A helical surface that mixes methionine and alanine with glutamines and charged residues is an awkward thing to bind. The greasy patches are made largely of flexible side chains, and covering them means also covering polar groups that need a partner once they lose water. That is the problem posed by this phasin protein from Rhodobacterales, and the binder here is a nanobody.

The target sequence: MAEKTDFMAQAKAQMDAWNAEMRKMQAKMMEAGAQQQEQMQKQMASLQEQRDHMQKHMEELGRANMTAVKEIQSTMQDAWTEMEKSMEAARKKFMGG

The starting nanobody: QVQLVESGGGLVQPGGSLRLSCAASGFTFSSSIRTWVRQAPGKGPEWIAVIYSDGGIWRTDSTKGRFTISRDNAKNTLYLQMTSLKPEDTALYYCAKDHGGTLIPEYRGPGTQVTVSS

Structure prediction before any mutation:
């Protein structure tokens, strides 16, 4: 079984979960008062920038030959670690707990 | 060039109905969130309804059951069906395309005025 194919499937599942969490945050923001909305929108912009970078890495991985695959996978793992930290921080700040 | 143009507003009596349309052009972004927002004089913006690219819908409680968001992808048009209109629904209504899921309006139209008055 191809190592790249399994990694891509895992990355896609992680991105789907990220997008689901983002939709929950969007609903919370639309229900919030004006002051909290502004703060949440700034945080969501930062989170979406990170998501866009990960999406770009996934596209790069899809085009990569065997020599480039390991480097791209390592970059994606590091980026994913930072994305999880950012989402957790946003969750604590705006979602309670 | 992305362009959004609203229509269908006007003066209507309480209890009346209106259907707002938002014609979009330059729209190639499949992941864009399409929204209806209203702003009454002296108040901040209020999100009314959101339709996601996969067809999922969010609606604010104050207009739930009275306002329905829909879209026609072939016509690249977003709709807001408004019924049982009340004076407190008086506002400028505009559609927006957000920036990357932030719900910050990246592009919005000039809006269409809805006035509900006896």
């Amino acid at each position: 079984m191809a190592e790249k194919t399994d990694f891509m499937a895992q990355a896609k599942a992680q991105m789907d979960a990220w997008n689901a969490e983002m939709r929950k945050m969007q609903a919370k923001m639309m229900e919030a008062g004006a002051q909290q909305q502004e703060q949440m929108q700034k945080q969501m912009a930062s989170l979406q920038e990170q998501r866009d970078h990960m999406q770009k890495h996934m596209e790069e991985l899809g085009r990569a030959n065997m020599t480039a695959v390991k480097e791209i996978q390592s970059t994606m793992q590091d980026a994913w670690t930072e994305m999880e930290k950012s989402m957790e921080a946003a969750r604590k700040k705006f979602m309670g707990g | 060039q992305v362009q959004l143009v609203e229509s269908g507003g006007g003066l209507v009596q309480p209890g009346g109905s209106l259907r707002l349309s938002c014609a979009a052009s330059g729209f190639t972004f499949s992941s864009s969130i399409r929204t209806w927002v209203r702003q009454a004089p002296g108040k901040g913006p209020e999100w009314i309804a959101v339709i996601y690219s996969d067809g999922g819908i969010w609606r604010t409680d104050s207009t739930k059951g009275r306002f329905t968001i829909s879209r026609d992808n072939a016509k690249n048009t977003l709709y807001l069906q408004m019924t049982s209109l009340k004076p407190e629904d008086t506002a400028l209504y505009y559609c927006a395309k957000d920036h990357g899921g932030t719900l910050i309006p990246e592009y919005r139209g000039p809006g269409t005025q809805v006035t509900v008055s006896s």

All structures and binding outcomes below come from a prediction model, not from measurement. Residues are numbered sequentially along each chain, not by an antibody scheme. Edits are always in the nanobody, and each mutant is built on and compared with the best design so far, which I call the reference. At first that is the starting nanobody, which the model cannot place on the target with confidence.

The first mutant combines Y52->D and D54->Y in CDR2, and it ranks worse. An aromatic ring and a carboxylate trade places, so the loop keeps its composition but presents it differently. Neither version docks reliably, so there are no contacts to explain the difference.

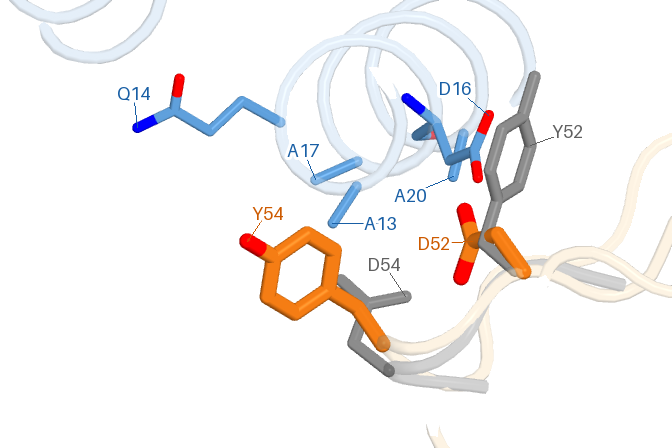
Y52->D and D54->Y near target A13, Q14, D16, A17 and A20, with the old binder laid onto the new pose, old side chains in gray, new ones in orange and target residues in blue. Here and below, any dashes link polar atoms that lie close in one sampled model; the text follows the consensus of the predictions, so the two can differ.

L103->I, in CDR3, also ranks worse than the start. The side chain stays hydrophobic and the same size, with its branch moved next to the backbone. The pose is still uncertain, so I can't tie the loss to any part of the target.

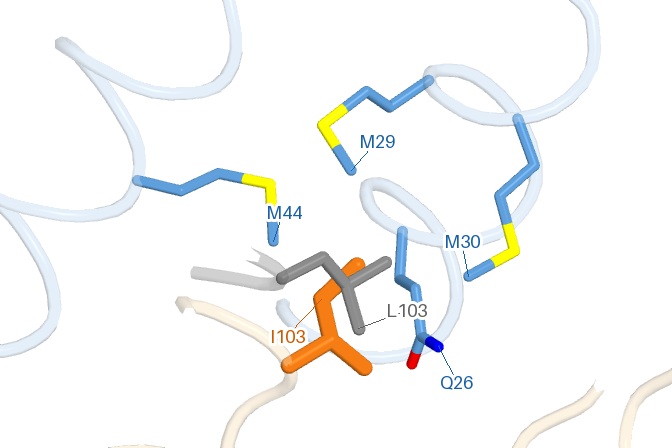
L103->I with target Q26, M29, M30 and M44.

G101->Y, in CDR3, is expected to enhance affinity greatly. The nanobody now has a defined pose, in which the tyrosine lies against target N19, M22, R23 and Q26 while its backbone hydrogen bonds to target Q26 and Q48. A broad ring suits methionine and the aliphatic stretches of arginine and glutamine, and glycine offers them no side chain at all. Replacing glycine may also restrain the loop so that its backbone stays aimed at the two glutamines. This mutant becomes the reference.

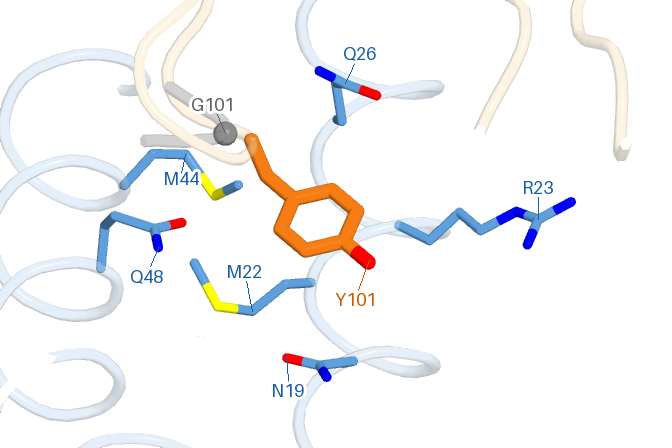
G101->Y with target N19, M22, R23, Q26, M44 and Q48.

Pairing D54->S in CDR2 with Y101->F gives a mutant that ranks far worse. In the reference, binder D54 forms a salt bridge with target R23, one of the residues under the Y101 ring. Serine gives up that charge, phenylalanine gives up the ring's hydroxyl, and the model no longer settles on a pose. Either edit, or both, could be responsible.

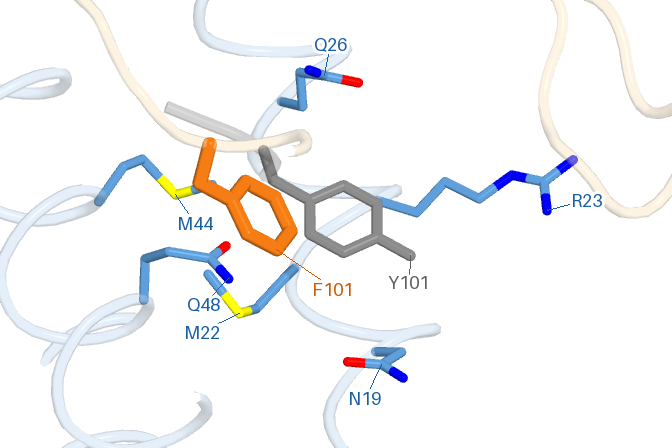
Y101->F, with the mutant laid onto the earlier pose, beside target N19, M22, R23, Q26, M44 and Q48.

Y101->E together with T102->Q is predicted to destabilize the complex severely. Binder T102 normally rests against target M44, A45 and Q48, so these adjacent CDR3 residues cover two separate stretches of the target. The mutant has no dependable placement. Trading a ring for a charge and lengthening a compact residue are both plausible causes, and this pair can't separate them.

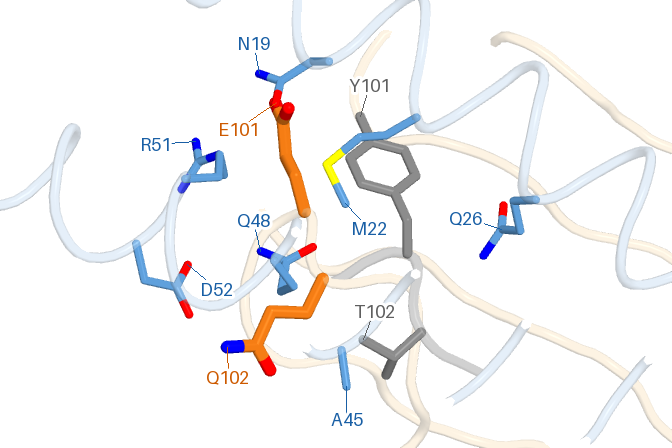
Y101->E and T102->Q, overlaid on the earlier pose, with target N19, M22, Q26, A45, Q48, R51 and D52.

On its own, Y101->N ranks far worse. The backbone hydrogen bond to target Q26 survives, but the one to target Q48 goes, as does the packing the ring supplied. Nearby, binder H99 loses its contact with target Q48 and its hydrogen bond to target D52. A new contact between framework W47 and target M29 evidently doesn't compensate. My inference is that the tyrosine helps position its neighbors as well as covering surface.

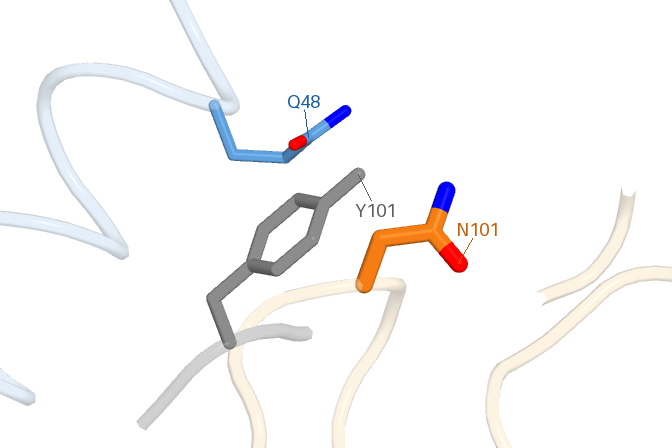
Y101->N and target Q48, with the old binder laid onto the new pose.

T102->S is expected to reduce affinity. Serine keeps the hydroxyl and drops the methyl group, and it retains contact with target A45 while losing target M44 and Q48. That suggests the methyl does useful packing, small as it is. Threonine stays.

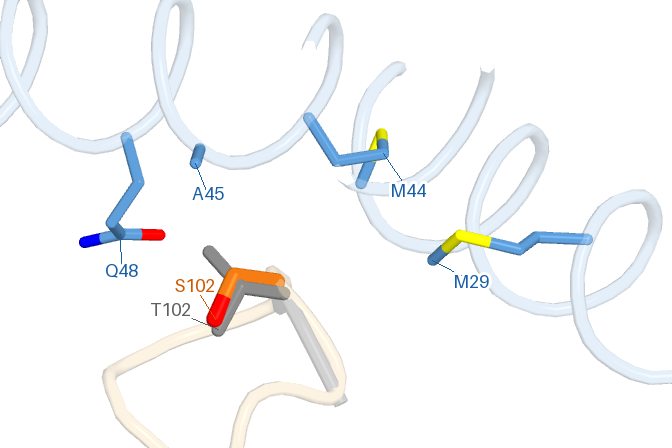
T102->S with target M29, M44, A45 and Q48.

With Y101->D, the predicted complex is much less stable. No trustworthy pose remains to inspect, but a short carboxylate probably cannot cover the target patch from N19 to Q26 as the ring does. Having target R23 nearby is apparently not enough to make an acid welcome here.

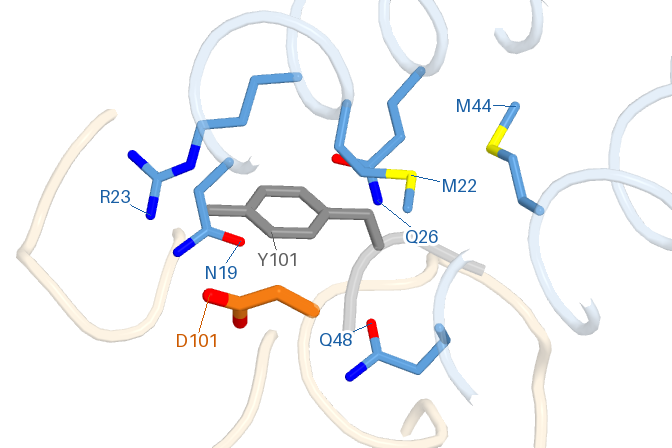
Y101->D with target N19, M22, R23, Q26, M44 and Q48.

The T102->R mutant ranks far worse than the reference. Threonine's fit against target M44, A45 and Q48 gives way to an unresolved binding mode. A long, charged side chain is likely hard to accommodate where the loop runs so close to a helix.

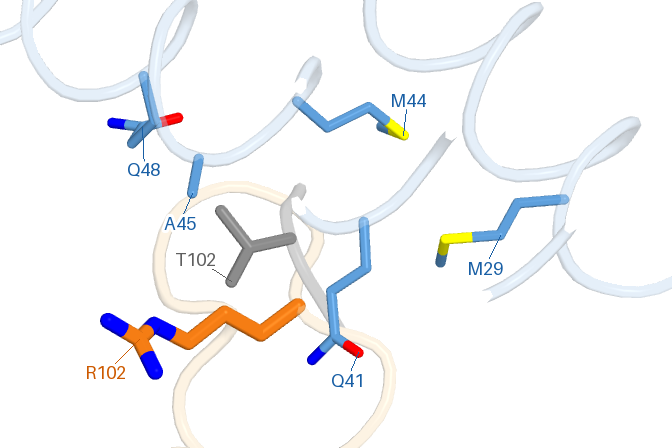
T102->R with target M29, Q41, M44, A45 and Q48.

Y101->V is expected to reduce affinity sharply, and the model is again unsure where the nanobody sits. Valine is hydrophobic, but it is short and branches next to the backbone. It seems that spanning target N19, M22, R23 and Q26 takes reach and a flat face, beyond simple greasiness.

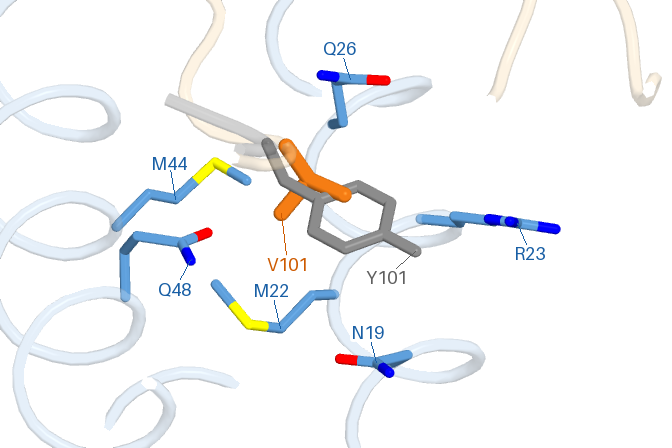
Y101->V with target N19, M22, R23, Q26, M44 and Q48.

Next come V50->I in CDR2 and H99->E in CDR3, which together rank far worse. In the reference, binder V50 touches target M30, while binder H99 leans on target Q48 and hydrogen bonds to target D52. The mutant can't be placed reliably. Glutamate might be repelled by target D52 and isoleucine might crowd target M30, but neither edit is tested alone.

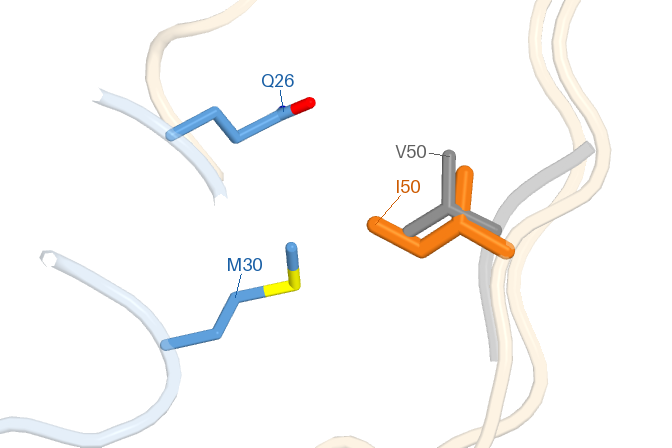
V50->I with target Q26 and M30.

I104->L, in CDR3, is predicted to destabilize the complex strongly. Isoleucine only grazes target Q41 and A45, and leucine actually makes fuller contact with that glutamine, so the contacts don't explain the result. An effect of side-chain branching on loop shape is possible, though that is a guess.

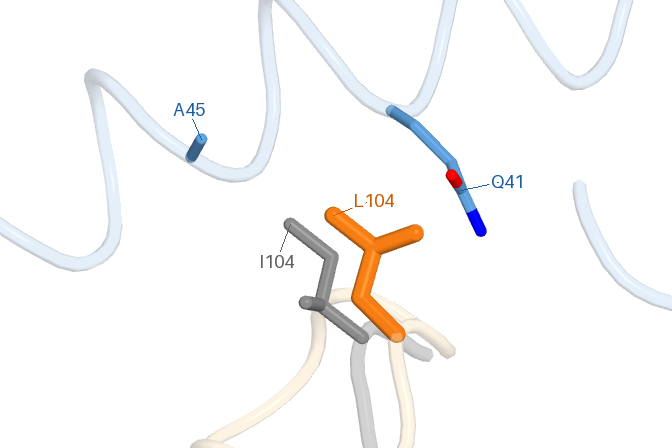
I104->L with target Q41 and A45.

For T102->Y, the ranking is far worse, and no convincing pose emerges. The spot beside target M44, A45 and Q48 may have no room for a ring. Taken with the serine and arginine mutants, this suggests a narrow size preference, where trimming threonine costs something and a much larger residue costs more.

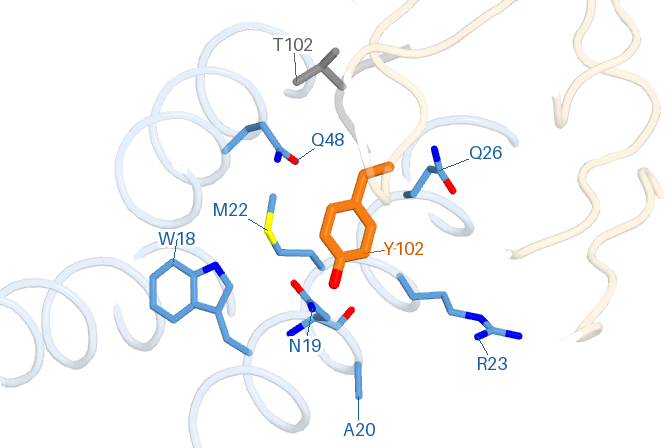
T102->Y, overlaid on the earlier pose, with target W18, N19, A20, M22, R23, Q26 and Q48.

Y52->E, in CDR2, is expected to reduce affinity by a large margin. The tyrosine sits against target R23 and Q26 and hydrogen bonds to the latter, whereas glutamate only brushes the two. An acid near arginine looks attractive on paper, but no salt bridge from it appears. The lost packing and hydrogen bond probably account for the drop.

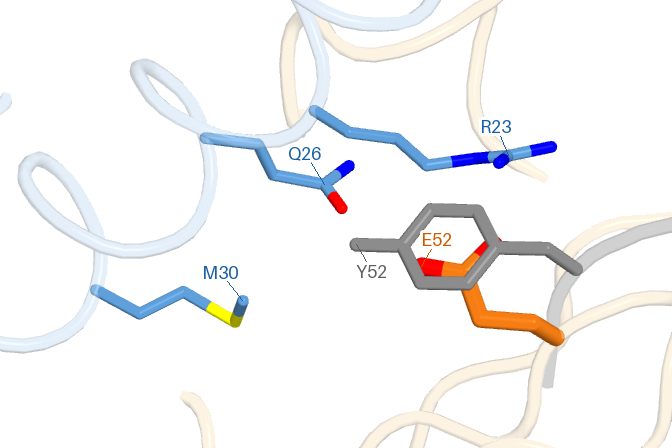
Y52->E with target R23, Q26 and M30.

Combining H99->P with Y101->F ranks far worse and leaves the pose in doubt. Proline cannot donate histidine's hydrogen bond to target D52, and it constrains the CDR3 backbone. Phenylalanine at 101 has now appeared in two poor mutants, but always with another edit, so they don't establish that the tyrosine hydroxyl is needed.

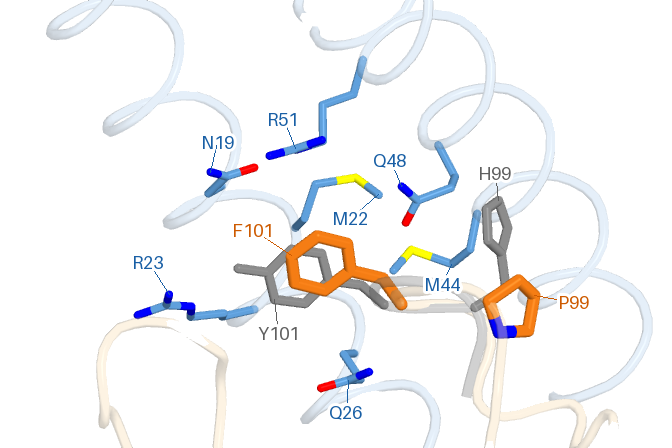
H99->P and Y101->F with target N19, M22, R23, Q26, M44, Q48 and R51.

W58->Y, in CDR2, is predicted to stabilize the complex. Tryptophan contacts only target M30, while tyrosine lies across target A27, M30 and E31 and hydrogen bonds to E31. The adjoining framework joins in, with binder T60 meeting target M30 and E31 and binder D61 making a backbone hydrogen bond to target E31. The smaller ring may let this edge of the nanobody settle closer, with a hydroxyl suited to the neighboring acid. The reference now carries Y58 and Y101.

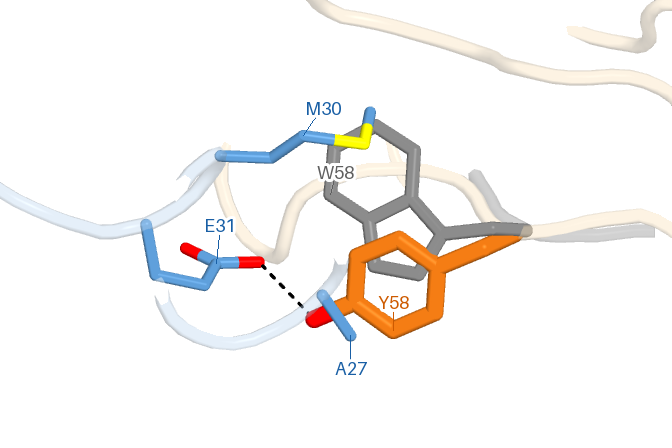
W58->Y with target A27, M30 and E31.

On that background, H99->Y ranks far worse. Histidine's contact with target Q48 and hydrogen bond to target D52 are part of a well-defined pose, and the mutant lacks one. Tyrosine could in principle make both interactions, so the difficulty may lie in fitting the larger ring into this version of the loop.

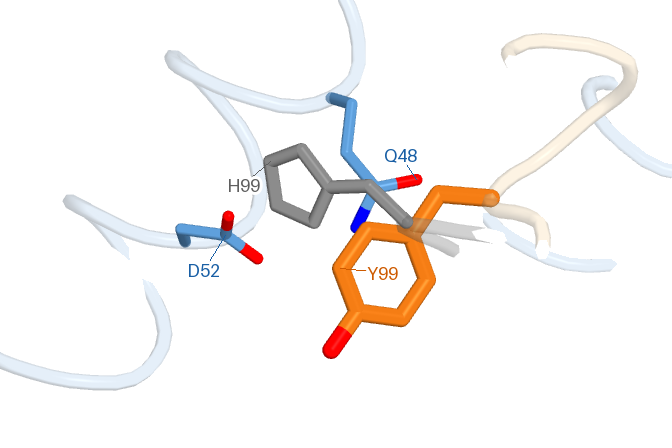
H99->Y, overlaid on the earlier pose, with target Q48 and D52.

D98->L together with H99->Y, both in CDR3, ranks better than the reference. Binder Y99 now takes over histidine's interactions with target Q48 and D52. Binder L98 only skims target Q26, where D98 had no consistent target contact. The surrounding interface shifts too. Binder T102 gains a backbone hydrogen bond to target Q26 and leaves target A45, binder L103 trades target Q26 for Q37, and binder Y52 stops packing against target Q26 but keeps its hydrogen bond.

Since H99->Y alone does so badly, D98->L is what makes the difference when tyrosine is at 99. Its own contact is so light that I suspect an indirect effect, perhaps a change in how the loop sits once the charge is gone. Whether leucine would help alongside histidine is untested. Both edits go into the reference.

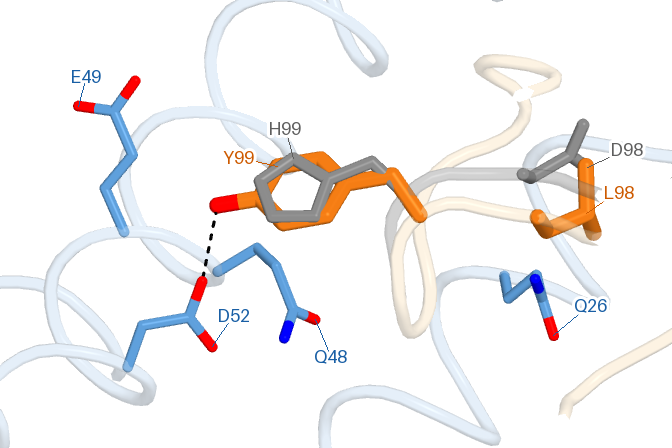
D98->L and H99->Y with target Q26, Q48, E49 and D52.

D54->N is expected to reduce affinity. Asparagine has nearly the shape of aspartate without the charge, and the salt bridge to target R23 disappears with no lasting contact in its place. Binder Y101 picks up target R51, while binder T102 loses target M44. The simplest reading is that the negative charge at 54 matters, and D54 is kept.

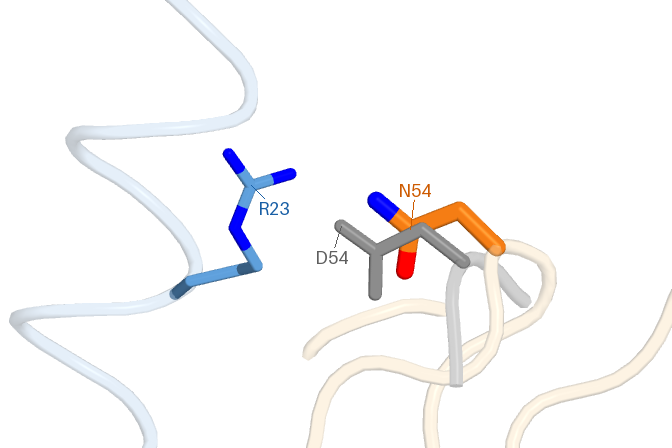
D54->N with target R23.

The best design overall therefore carries W58->Y, D98->L, H99->Y and G101->Y. It ranks far better than the start, and its interface is predicted with confidence.

Its sequence: QVQLVESGGGLVQPGGSLRLSCAASGFTFSSSIRTWVRQAPGKGPEWIAVIYSDGGIYRTDSTKGRFTISRDNAKNTLYLQMTSLKPEDTALYYCAKLYGYTLIPEYRGPGTQVTVSS

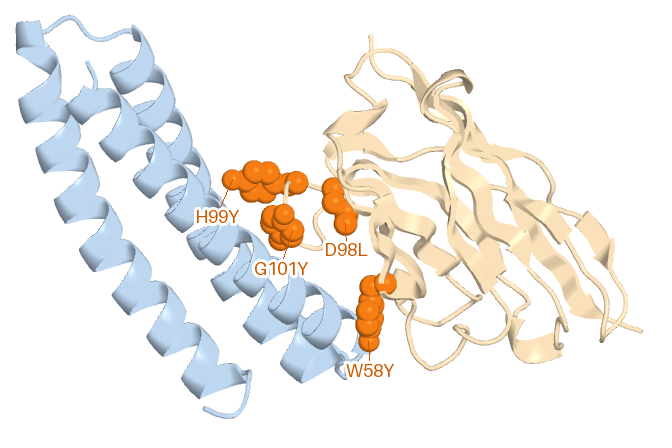
The whole final complex, with the target in pale blue, the nanobody in pale orange and the side chains that differ from the start as orange spheres.

For this target, the predictions favor a CDR3 that covers methionines with its side chains and meets glutamines with backbone hydrogen bonds. The clearest preference is for tyrosine at binder position 101, spread over target N19, M22 and R23. Beside it they favor a compact threonine at 102 against target M44 and Q48, leucine at 103 against target M29, M30 and Q37, and isoleucine at 104 by target Q41. Position 99 suits a ring that can hydrogen bond to target D52, either histidine with aspartate at 98 or, better, tyrosine with leucine at 98.

In CDR2, they favor tyrosine at 52 for target R23 and Q26, an acid at 54 to pair with that arginine, and tyrosine at 58 to span target A27, M30 and E31. Binder W47, V50 and T60 complete the cover over target M30. The things to avoid, on these predictions, are small or acidic residues at 101, bulky ones at 102, an acid in place of the ring at 52, and a neutral residue at 54. Even a swap between leucine and isoleucine can be costly in CDR3, and positions 98 and 99 are best judged as a pair.